# Fitting an antibody to a stress-response A/B barrel protein

How do you grip a surface that offers mostly small side chains? This site on a stress-response A/B barrel domain-containing protein from Microbacteriaceae presents alanines, prolines and exposed backbone, bordered by charged residues. A binder has to cover the nonpolar parts while giving any polar group it buries a partner in place of water.

The binder here is an antibody Fv. All structures and binding effects below are computed, not measured, and may be mistaken.

Target sequence: MAVRHIVSWKMNGETAEVRAHQATEIAEALRALPATVPGILALDVHLNELNAEANWDLVLVSDHADQAALDVYATHPDHLEVVALVKERSAGRAGVDFEV

Starting design: VH: DVQLQESGPSLVKPSQTLSLTCSVTGDSIKGSAMSWIRKFPGNRLEYMGYVIYRGKTKYNPSLKSRISITRDTSKNQYYLDLNSVTTEDTATYYCANPNLEYWGQGTLVTVSA VL: DIVLTQSPATLSVTPGNSVSLSCRASQSISSNLHWYQQKSHESPRLLIKATSYLESGIPSRFSGSGSGTDFTLSINSVETEDFGMYFCQQDESKIRTFGGGTKLEIK

Predicted complex (target, then binder):
Amino acid sequence: MAVRHIVSWKMNGETAEVRAHQATEIAEALRALPATVPGILALDVHLNELNAEANWDLVLVSDHADQAALDVYATHPDHLEVVALVKERSAGRAGVDFEV
Amino acid sequence: DVQLQESGPSLVKPSQTLSLTCSVTGDSIKGSAMSWIRKFPGNRLEYMGYVIYRGKTKYNPSLKSRISITRDTSKNQYYLDLNSVTTEDTATYYCANPNLEYWGQGTLVTVSA
Amino acid sequence: DIVLTQSPATLSVTPGNSVSLSCRASQSISSNLHWYQQKSHESPRLLIKATSYLESGIPSRFSGSGSGTDFTLSINSVETEDFGMYFCQQDESKIRTFGGGTKLEIK
Repeated sequence: MAVRHIVSWKMNGETAEVRAHQATEIAEALRALPATVPGILALDVHLNELNAEANWDLVLVSDHADQAALDVYATHPDHLEVVALVKERSAGRAGVDFEV
Repeated sequence: DVQLQESGPSLVKPSQTLSLTCSVTGDSIKGSAMSWIRKFPGNRLEYMGYVIYRGKTKYNPSLKSRISITRDTSKNQYYLDLNSVTTEDTATYYCANPNLEYWGQGTLVTVSA
Repeated sequence: DIVLTQSPATLSVTPGNSVSLSCRASQSISSNLHWYQQKSHESPRLLIKATSYLESGIPSRFSGSGSGTDFTLSINSVETEDFGMYFCQQDESKIRTFGGGTKLEIK
């Protein structure tokens, strides 16, 4: 069963403009991962476009062949570099994984 | 929907630099990464390399220092430069997104005196 | 470099019959093997990701199997639009490699 991995982040910038820049930087780093991390079936990143006062700043939606493939993604050195970028810029993370 | 289109000269003389552009239209979110691939006469495909976030690159060792892949994210364009070409560089050149799902139409480049 | 060897180089088949195409890797690539179709004057078209995951819009007569070093693309009941070149591609390494291709042609 394929696994869908969904993660939303809230950026920690002091202004909406800084948070938008942070989200864009993270989105660019995430979108590069299919070029360097094997086993990603699909990966999409969306910046929040509406309802900014209520909503978080971006979402990742990725599909993986199974839990083992998701573990490879999660521990891959190139993904860990993105984790480090997120850690410096994030005020919150929420994740949901489910079989599809 | 994302569309990729290669453009550049169809004929290049030996020893010159082959320069191609890949333009991205439709969904502009692909500005972070791109790959270049070429197909030789006889149907052999060769992955040339990529450019990703912050302009980081990785190139096929077979191309060594002859290759340069760059990007201009403000124009949604990616560029391939291949220096010191020979007739062996005659091929159809493609750009493609990072997981090679979407390919451009390809552009045939002939290297001939 | 990870070398992918495709066999046979050419397959002749009558429409309606089934075929299998082989791709062998020089070292284990887990399930990181992808299949492409390329018809004359067209760009490669992704058929199958990660050994067995059919790309959206690809007919269910296509399927993939294998792991490690040995992989197979199967086409059940070949149709006339299926003739063309088939390539395997691995992305276990950052510098992707492709197999030499199998030409599927009408018998």

Binder residues are marked heavy or light and numbered sequentially along each chain, not by an antibody scheme. Each candidate is built on the running best and compared with it.

## 1. Heavy P98D

Heavy Pro98, in CDR-H3, rests against target Pro34 and Ala35. Which way would you predict aspartate moves affinity?

Prediction: Sharply downward, so the starting design stays. No reliable pose emerges. Placing a charge against these nonpolar residues is probably costly, and losing proline may loosen the loop.

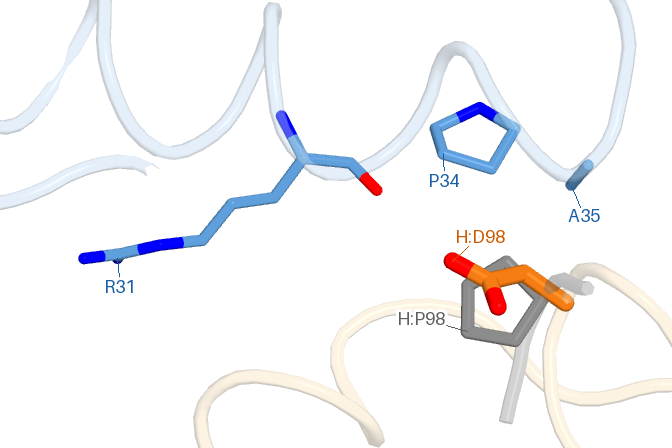
Heavy P98D near target Arg31, Pro34 and Ala35, with the old side chain gray, the new one orange and target residues blue. Only one of the repeated predictions is pictured each time, with dashes for its possible hydrogen bonds; the text follows the consensus of the predictions, so the two can differ.

## 2. Light A50W

Light Ala50, in CDR-L2, only grazes target Leu41. What would you anticipate from tryptophan?

Prediction: A large decline in expected binding, and alanine stays. The complex cannot be placed with confidence, though one plausible reading is that the bulky ring has no room.

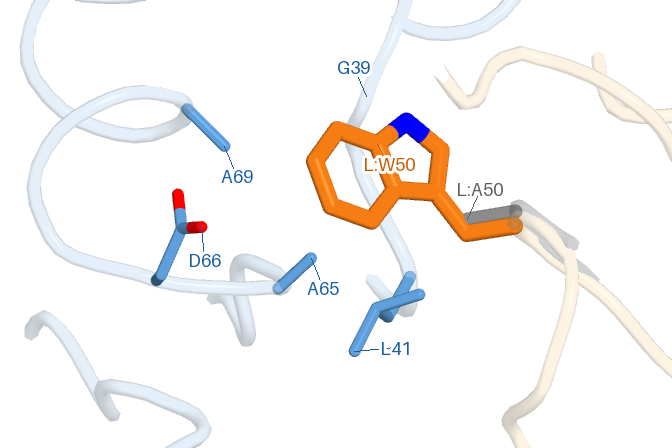
Light A50W with target Gly39, Leu41, Ala65, Asp66 and Ala69.

## 3. Heavy Y50Q

Heavy Tyr50, in CDR-H2, lies against target Thr36. How would you sum up the likely effect of glutamine?

Prediction: Greatly reduced binding in the model, so the edit is dropped. With no dependable pose, we can only infer that a flexible amide is a poor substitute for the ring's broad surface.

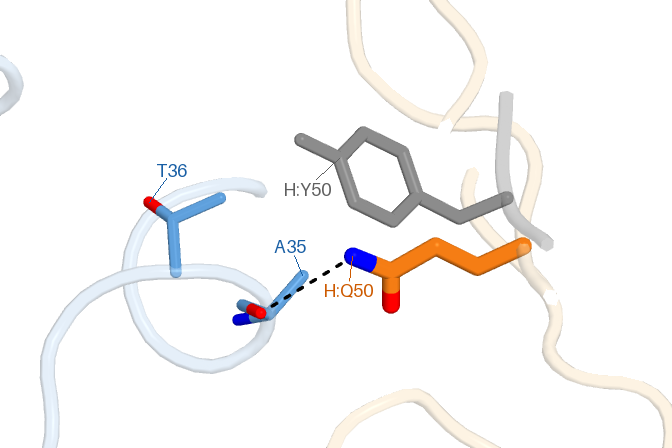
Heavy Y50Q beside target Ala35 and Thr36.

## 4. Heavy N99S

Heavy Asn99, in CDR-H3, brushes target Pro34 and Leu41. Can you tell how binding shifts, if at all, with serine?

Prediction: Computed binding hardly shifts, and asparagine stays. Serine just reaches target Pro34. Apparently neither small polar side chain contributes much.

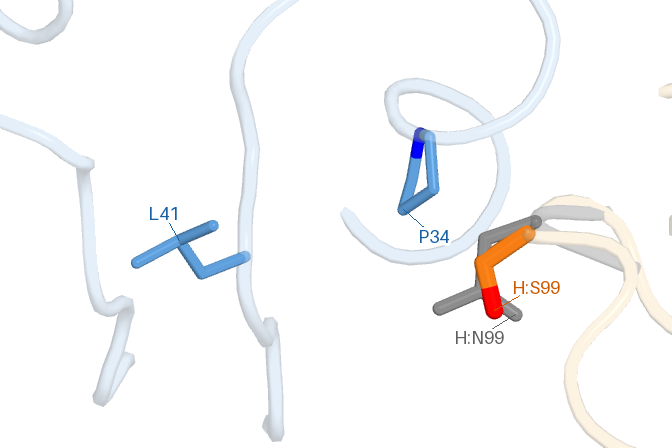
Heavy N99S with target Pro34 and Leu41.

## 5. Heavy S32R

Heavy Ser32, in CDR-H1, sits against target Glu28. Is arginine worth pursuing?

Prediction: No, it is expected to bind worse, and serine stays. Despite the nearby acid, arginine finds no lasting partner, although heavy Asn99 settles against target Pro34. The long side chain may not fit where serine did.

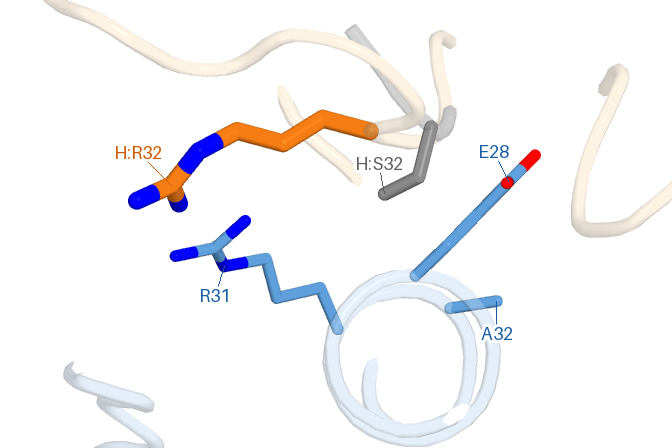
Heavy S32R near target Glu28, Arg31 and Ala32.

## 6. Heavy I29Y

Heavy Ile29, in CDR-H1, leans on target Arg31. Does tyrosine leave binding intact?

Prediction: Yes, and modelled binding improves, making this the running best. The contacts do not explain why. Tyrosine makes no consistent target contact, while heavy Ala33 loses target Ala32 and heavy Tyr53 loses target Leu85.

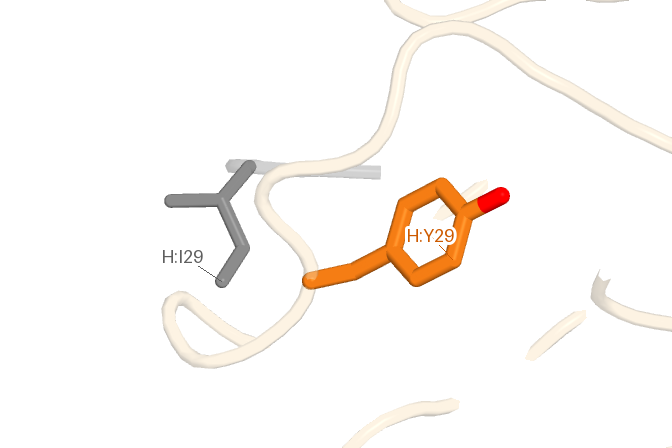
Heavy I29Y, with the old binder overlaid on the new pose and no target residue close enough to draw.

## 7. Heavy N99L

Heavy Asn99 still only skims target Pro34 and Leu41. In which direction does leucine send affinity?

Prediction: Upward, with a large expected gain, and this becomes the running best. Leucine packs against target Pro34, and heavy Arg54 gains a salt bridge to target Glu25. A nonpolar side chain probably covers the proline ring better than asparagine or serine can.

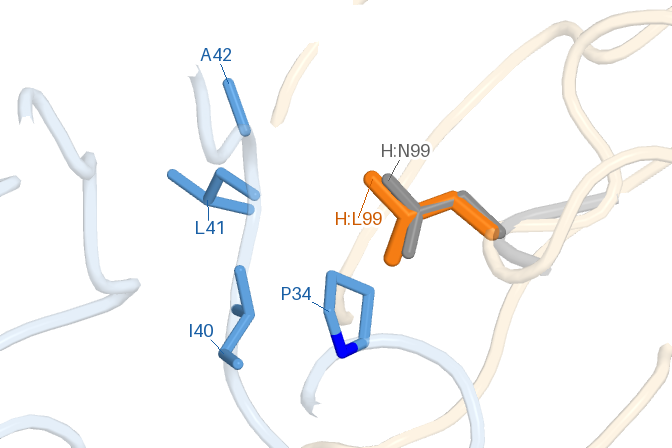
Heavy N99L with target Pro34, Ile40, Leu41 and Ala42.

## 8. Heavy Y53W

Heavy Tyr53, in CDR-H2, hydrogen-bonds to target Glu25 and lies against it, Glu28 and Ala29. What outcome would you expect from tryptophan?

Prediction: Essentially no change in computed binding, so the running best stands. Tryptophan spans target Glu28, Ala29, Ala32, Glu81 and Leu85, and heavy framework Arg71 pairs with target Glu28. These gains may merely offset the lost hydrogen bond.

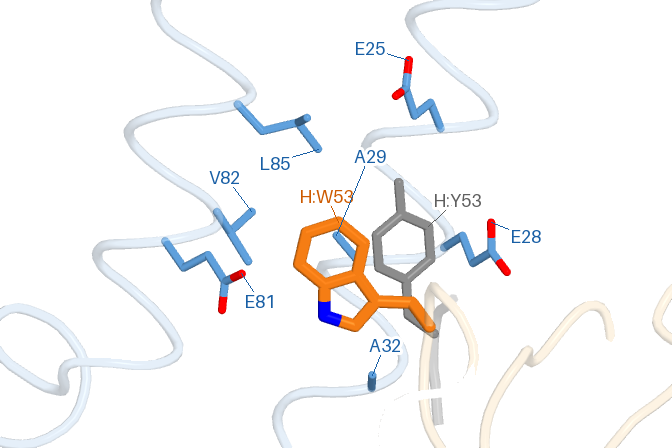
Heavy Y53W among target Glu25, Glu28, Ala29, Ala32, Glu81 and Leu85.

## 9. Heavy Y53W, light D91H and light S93E

Heavy Tyr53 again starts against target Glu25, Glu28 and Ala29. In CDR-L3, light Asp91 grazes target Pro38, and light Ser93 has no regular target partner. What is the net effect of tryptophan, histidine and glutamate, respectively?

Prediction: Enhanced binding in the model, and all three edits enter the running best. Tryptophan spreads as before, histidine hydrogen-bonds to the backbone of target Ala35, and glutamate makes no stable contact. Target Glu28 gains a hydrogen bond from heavy Ser32 and a salt bridge from heavy Arg71. Heavy Arg54 loses target Glu25, and light Arg96 loses its bond to the target Pro34 backbone.

Since tryptophan alone was neutral, the light edits probably matter, but neither is isolated here.

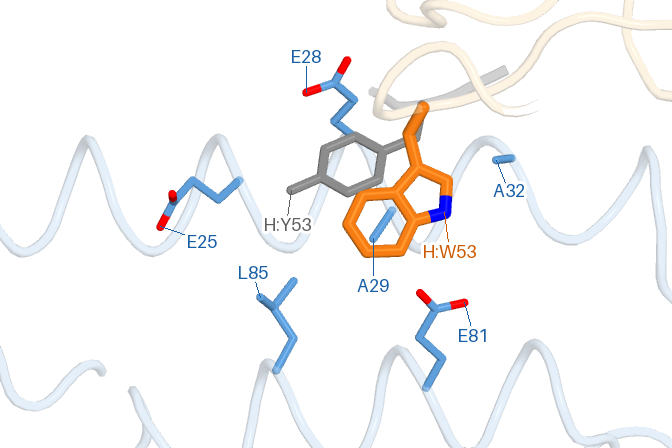
Heavy Y53W with target Glu25, Glu28, Ala29, Ala32, Glu81 and Leu85.

## 10. Heavy P98R, light N32L and light K94S

Heavy Pro98 covers target Pro34 and Ala35. Light Asn32, in CDR-L1, hydrogen-bonds to the target Gly39 backbone, while light Lys94, in CDR-L3, touches target Thr36 and forms a salt bridge with Asp78. How does binding shift, if at all, with arginine, leucine and serine?

Prediction: Expected binding shifts far downward, and none is kept. Arginine retains proline's contacts, bonds to the backbones of target Arg31, Ala35 and Leu43, and pairs with target Asp44. However, both light positions lose their polar bonds, as do heavy Lys30 with target Arg31 and heavy Ser32 with target Glu28. The losses may outweigh the gains, though no single edit can be blamed.

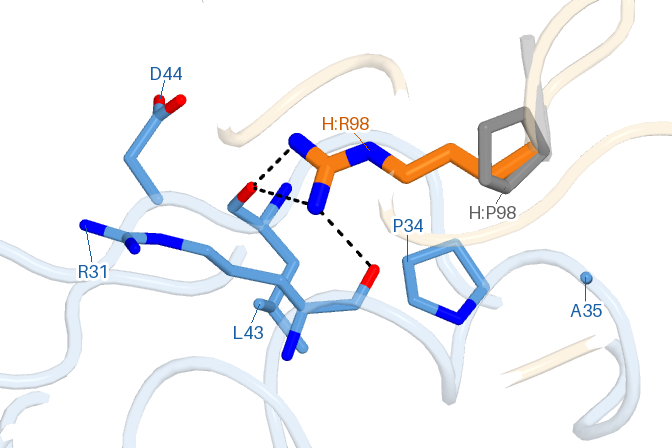
Heavy P98R with target Arg31, Pro34, Ala35, Leu43 and Asp44.

## 11. Light H91Y

Light His91 hydrogen-bonds to the target Ala35 backbone. Is tyrosine worth taking forward?

Prediction: No, computed binding is weaker, and histidine stays. Tyrosine rests on target Pro38 and Gly39, and light Arg96 regains the target Pro34 backbone. Histidine's hydrogen bond seems worth more than these replacements.

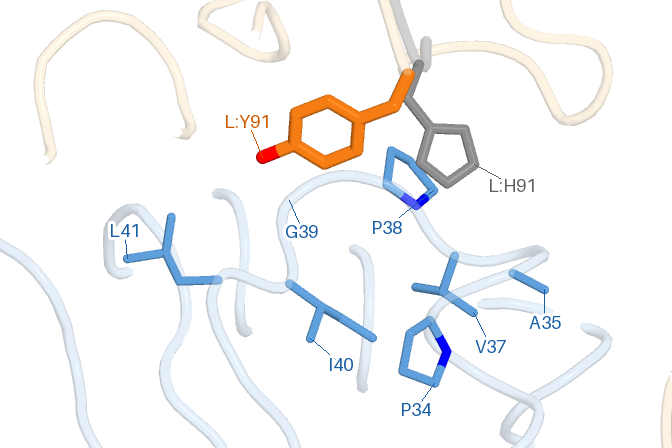
Light H91Y near target Pro34, Ala35, Pro38 and Gly39.

## 12. Heavy Y50E

Heavy Tyr50 still covers target Thr36. Does binding hold up with glutamate?

Prediction: No, modelled binding is severely impaired, so tyrosine stays. Glutamate contacts target Ala35 instead, and target Glu28 loses its bonds to heavy Ser32 and Arg71. As with glutamine, a flexible polar group seems unable to replace the ring.

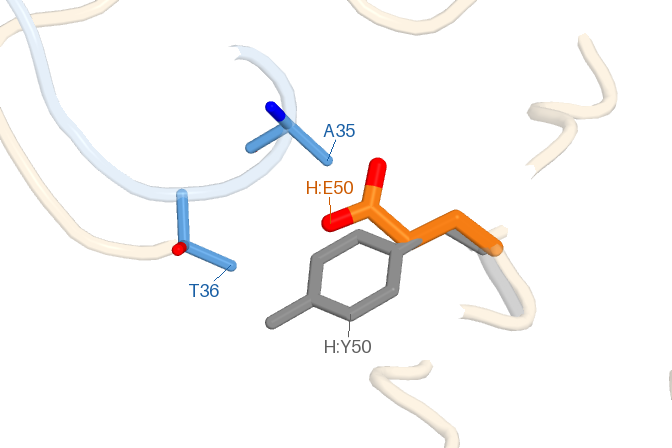
Heavy Y50E beside target Ala35 and Thr36.

## 13. Heavy Y50I

Now isoleucine replaces the same tyrosine over target Thr36. Which way does affinity go?

Prediction: Downward; affinity is expected to drop, and the edit is discarded. Isoleucine meets target Ala35. Heavy Lys58 and light His91 pick up target Thr36, while light Lys94 loses both it and target Asp78. The milder penalty than with glutamate suggests that nonpolar character supplies part of what tyrosine offers.

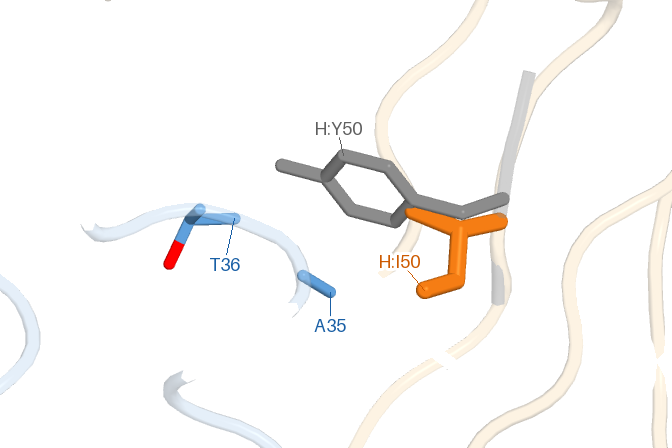
Heavy Y50I beside target Ala35 and Thr36.

## 14. Heavy G31Y

Heavy Gly31, in CDR-H1, scarcely reaches target Arg31. What would you anticipate on trying tyrosine?

Prediction: Essentially no change in modelled binding, so glycine stays. The ring finds no lasting target contact. Heavy Tyr29 takes over from heavy Lys30 in bonding to target Arg31, and heavy Ser32 switches to the backbones of target Glu28 and Ala32, apparently an even trade.

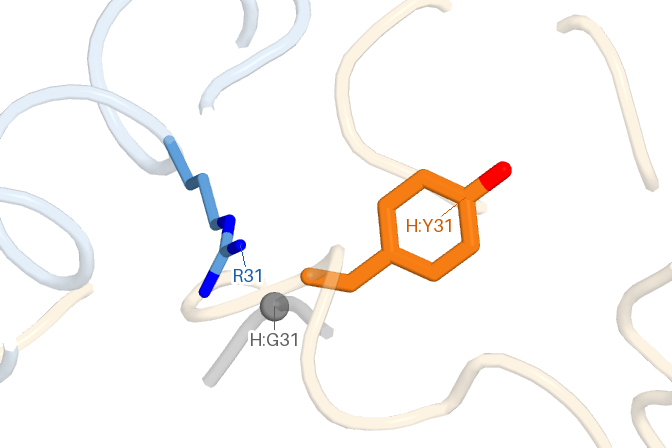
Heavy G31Y near target Arg31.

## 15. Heavy K56R

Heavy Lys56, in CDR-H2, forms a salt bridge with target Glu81. How would you summarise the consequence of arginine?

Prediction: Computed binding is about unaltered, and lysine stays. Arginine makes the same bridge, suggesting that charge matters more here than shape.

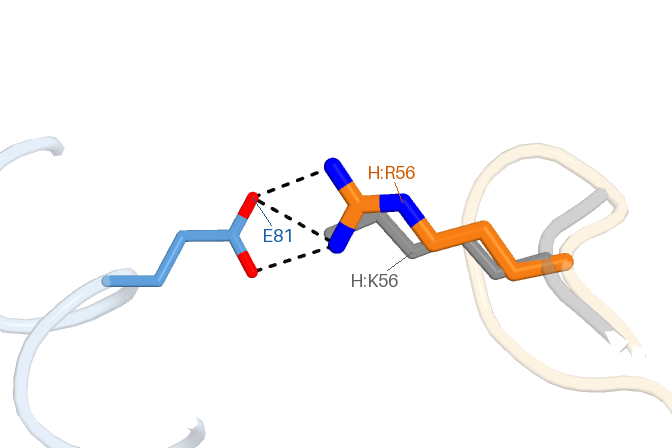
Heavy K56R with target Glu81.

## 16. Heavy Y50I, heavy L99Q and light Y53M

Heavy Tyr50 covers target Thr36, and heavy Leu99 covers target Pro34. Light Tyr53, in CDR-L2, lies against target Ala2, Leu41 and Ala65, hydrogen-bonding to both alanine backbones. Can you say how binding responds to isoleucine, glutamine and methionine?

Prediction: Expected binding falls steeply, and the running best stands. Isoleucine only brushes target Ala35, glutamine still meets target Pro34, and methionine keeps only target Leu41. Heavy Lys58 replaces light Lys94 at target Thr36 and Asp78, and heavy Pro98 loses target Pro34. Heavy Y50I was harmful alone; the other edits probably add to the cost, in unknown shares.

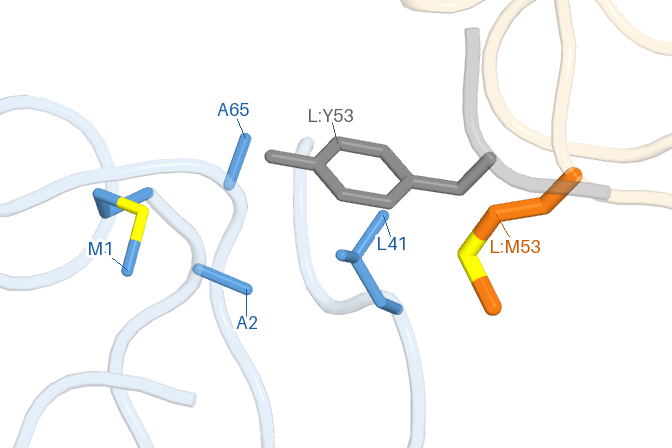
Light Y53M with target Met1, Ala2, Leu41 and Ala65.

## What this target wants

The best design is candidate 9, predicted to bind far better than the start, with a confidently modelled interface. It carries heavy I29Y, Y53W and N99L, plus light D91H and S93E.

Final design: VH: DVQLQESGPSLVKPSQTLSLTCSVTGDSYKGSAMSWIRKFPGNRLEYMGYVIWRGKTKYNPSLKSRISITRDTSKNQYYLDLNSVTTEDTATYYCANPLLEYWGQGTLVTVSA VL: DIVLTQSPATLSVTPGNSVSLSCRASQSISSNLHWYQQKSHESPRLLIKATSYLESGIPSRFSGSGSGTDFTLSINSVETEDFGMYFCQQHEEKIRTFGGGTKLEIK

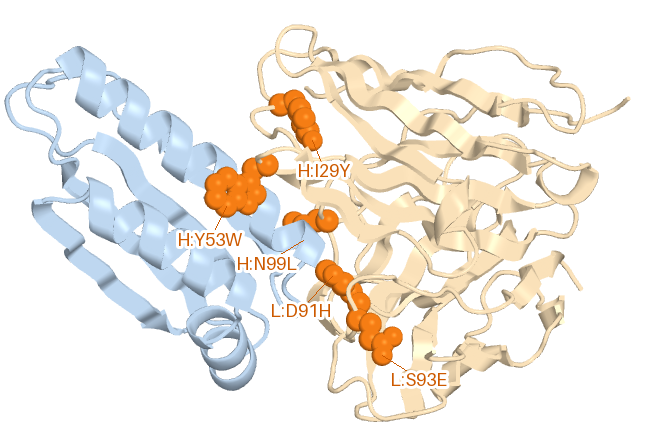
The final complex, with the target pale blue, the binder pale orange and side chains that differ from the start as orange spheres.

The predictions favor nonpolar cover for target Pro34, Ala35 and Thr36: proline at heavy 98, leucine at heavy 99 and tyrosine at heavy 50. They also favor tyrosine at heavy 29, for reasons the contacts leave open.

Around that core, the favored design hydrogen-bonds to target backbone through light Asn32, Lys49, Tyr53, His91 and Arg96, although only His91 was replaced on its own. Positive side chains meet the target's acids: heavy Arg71 at Glu28, light Lys94 at Asp78, and lysine or arginine at heavy 56 at Glu81. Heavy 53 accepts tyrosine or tryptophan.

The predictions argue against glutamine, glutamate or isoleucine at heavy 50, aspartate at heavy 98, and the larger side chains tried at light 50, light 91 and heavy 32. They also caution against trading established polar bonds for extra contacts elsewhere.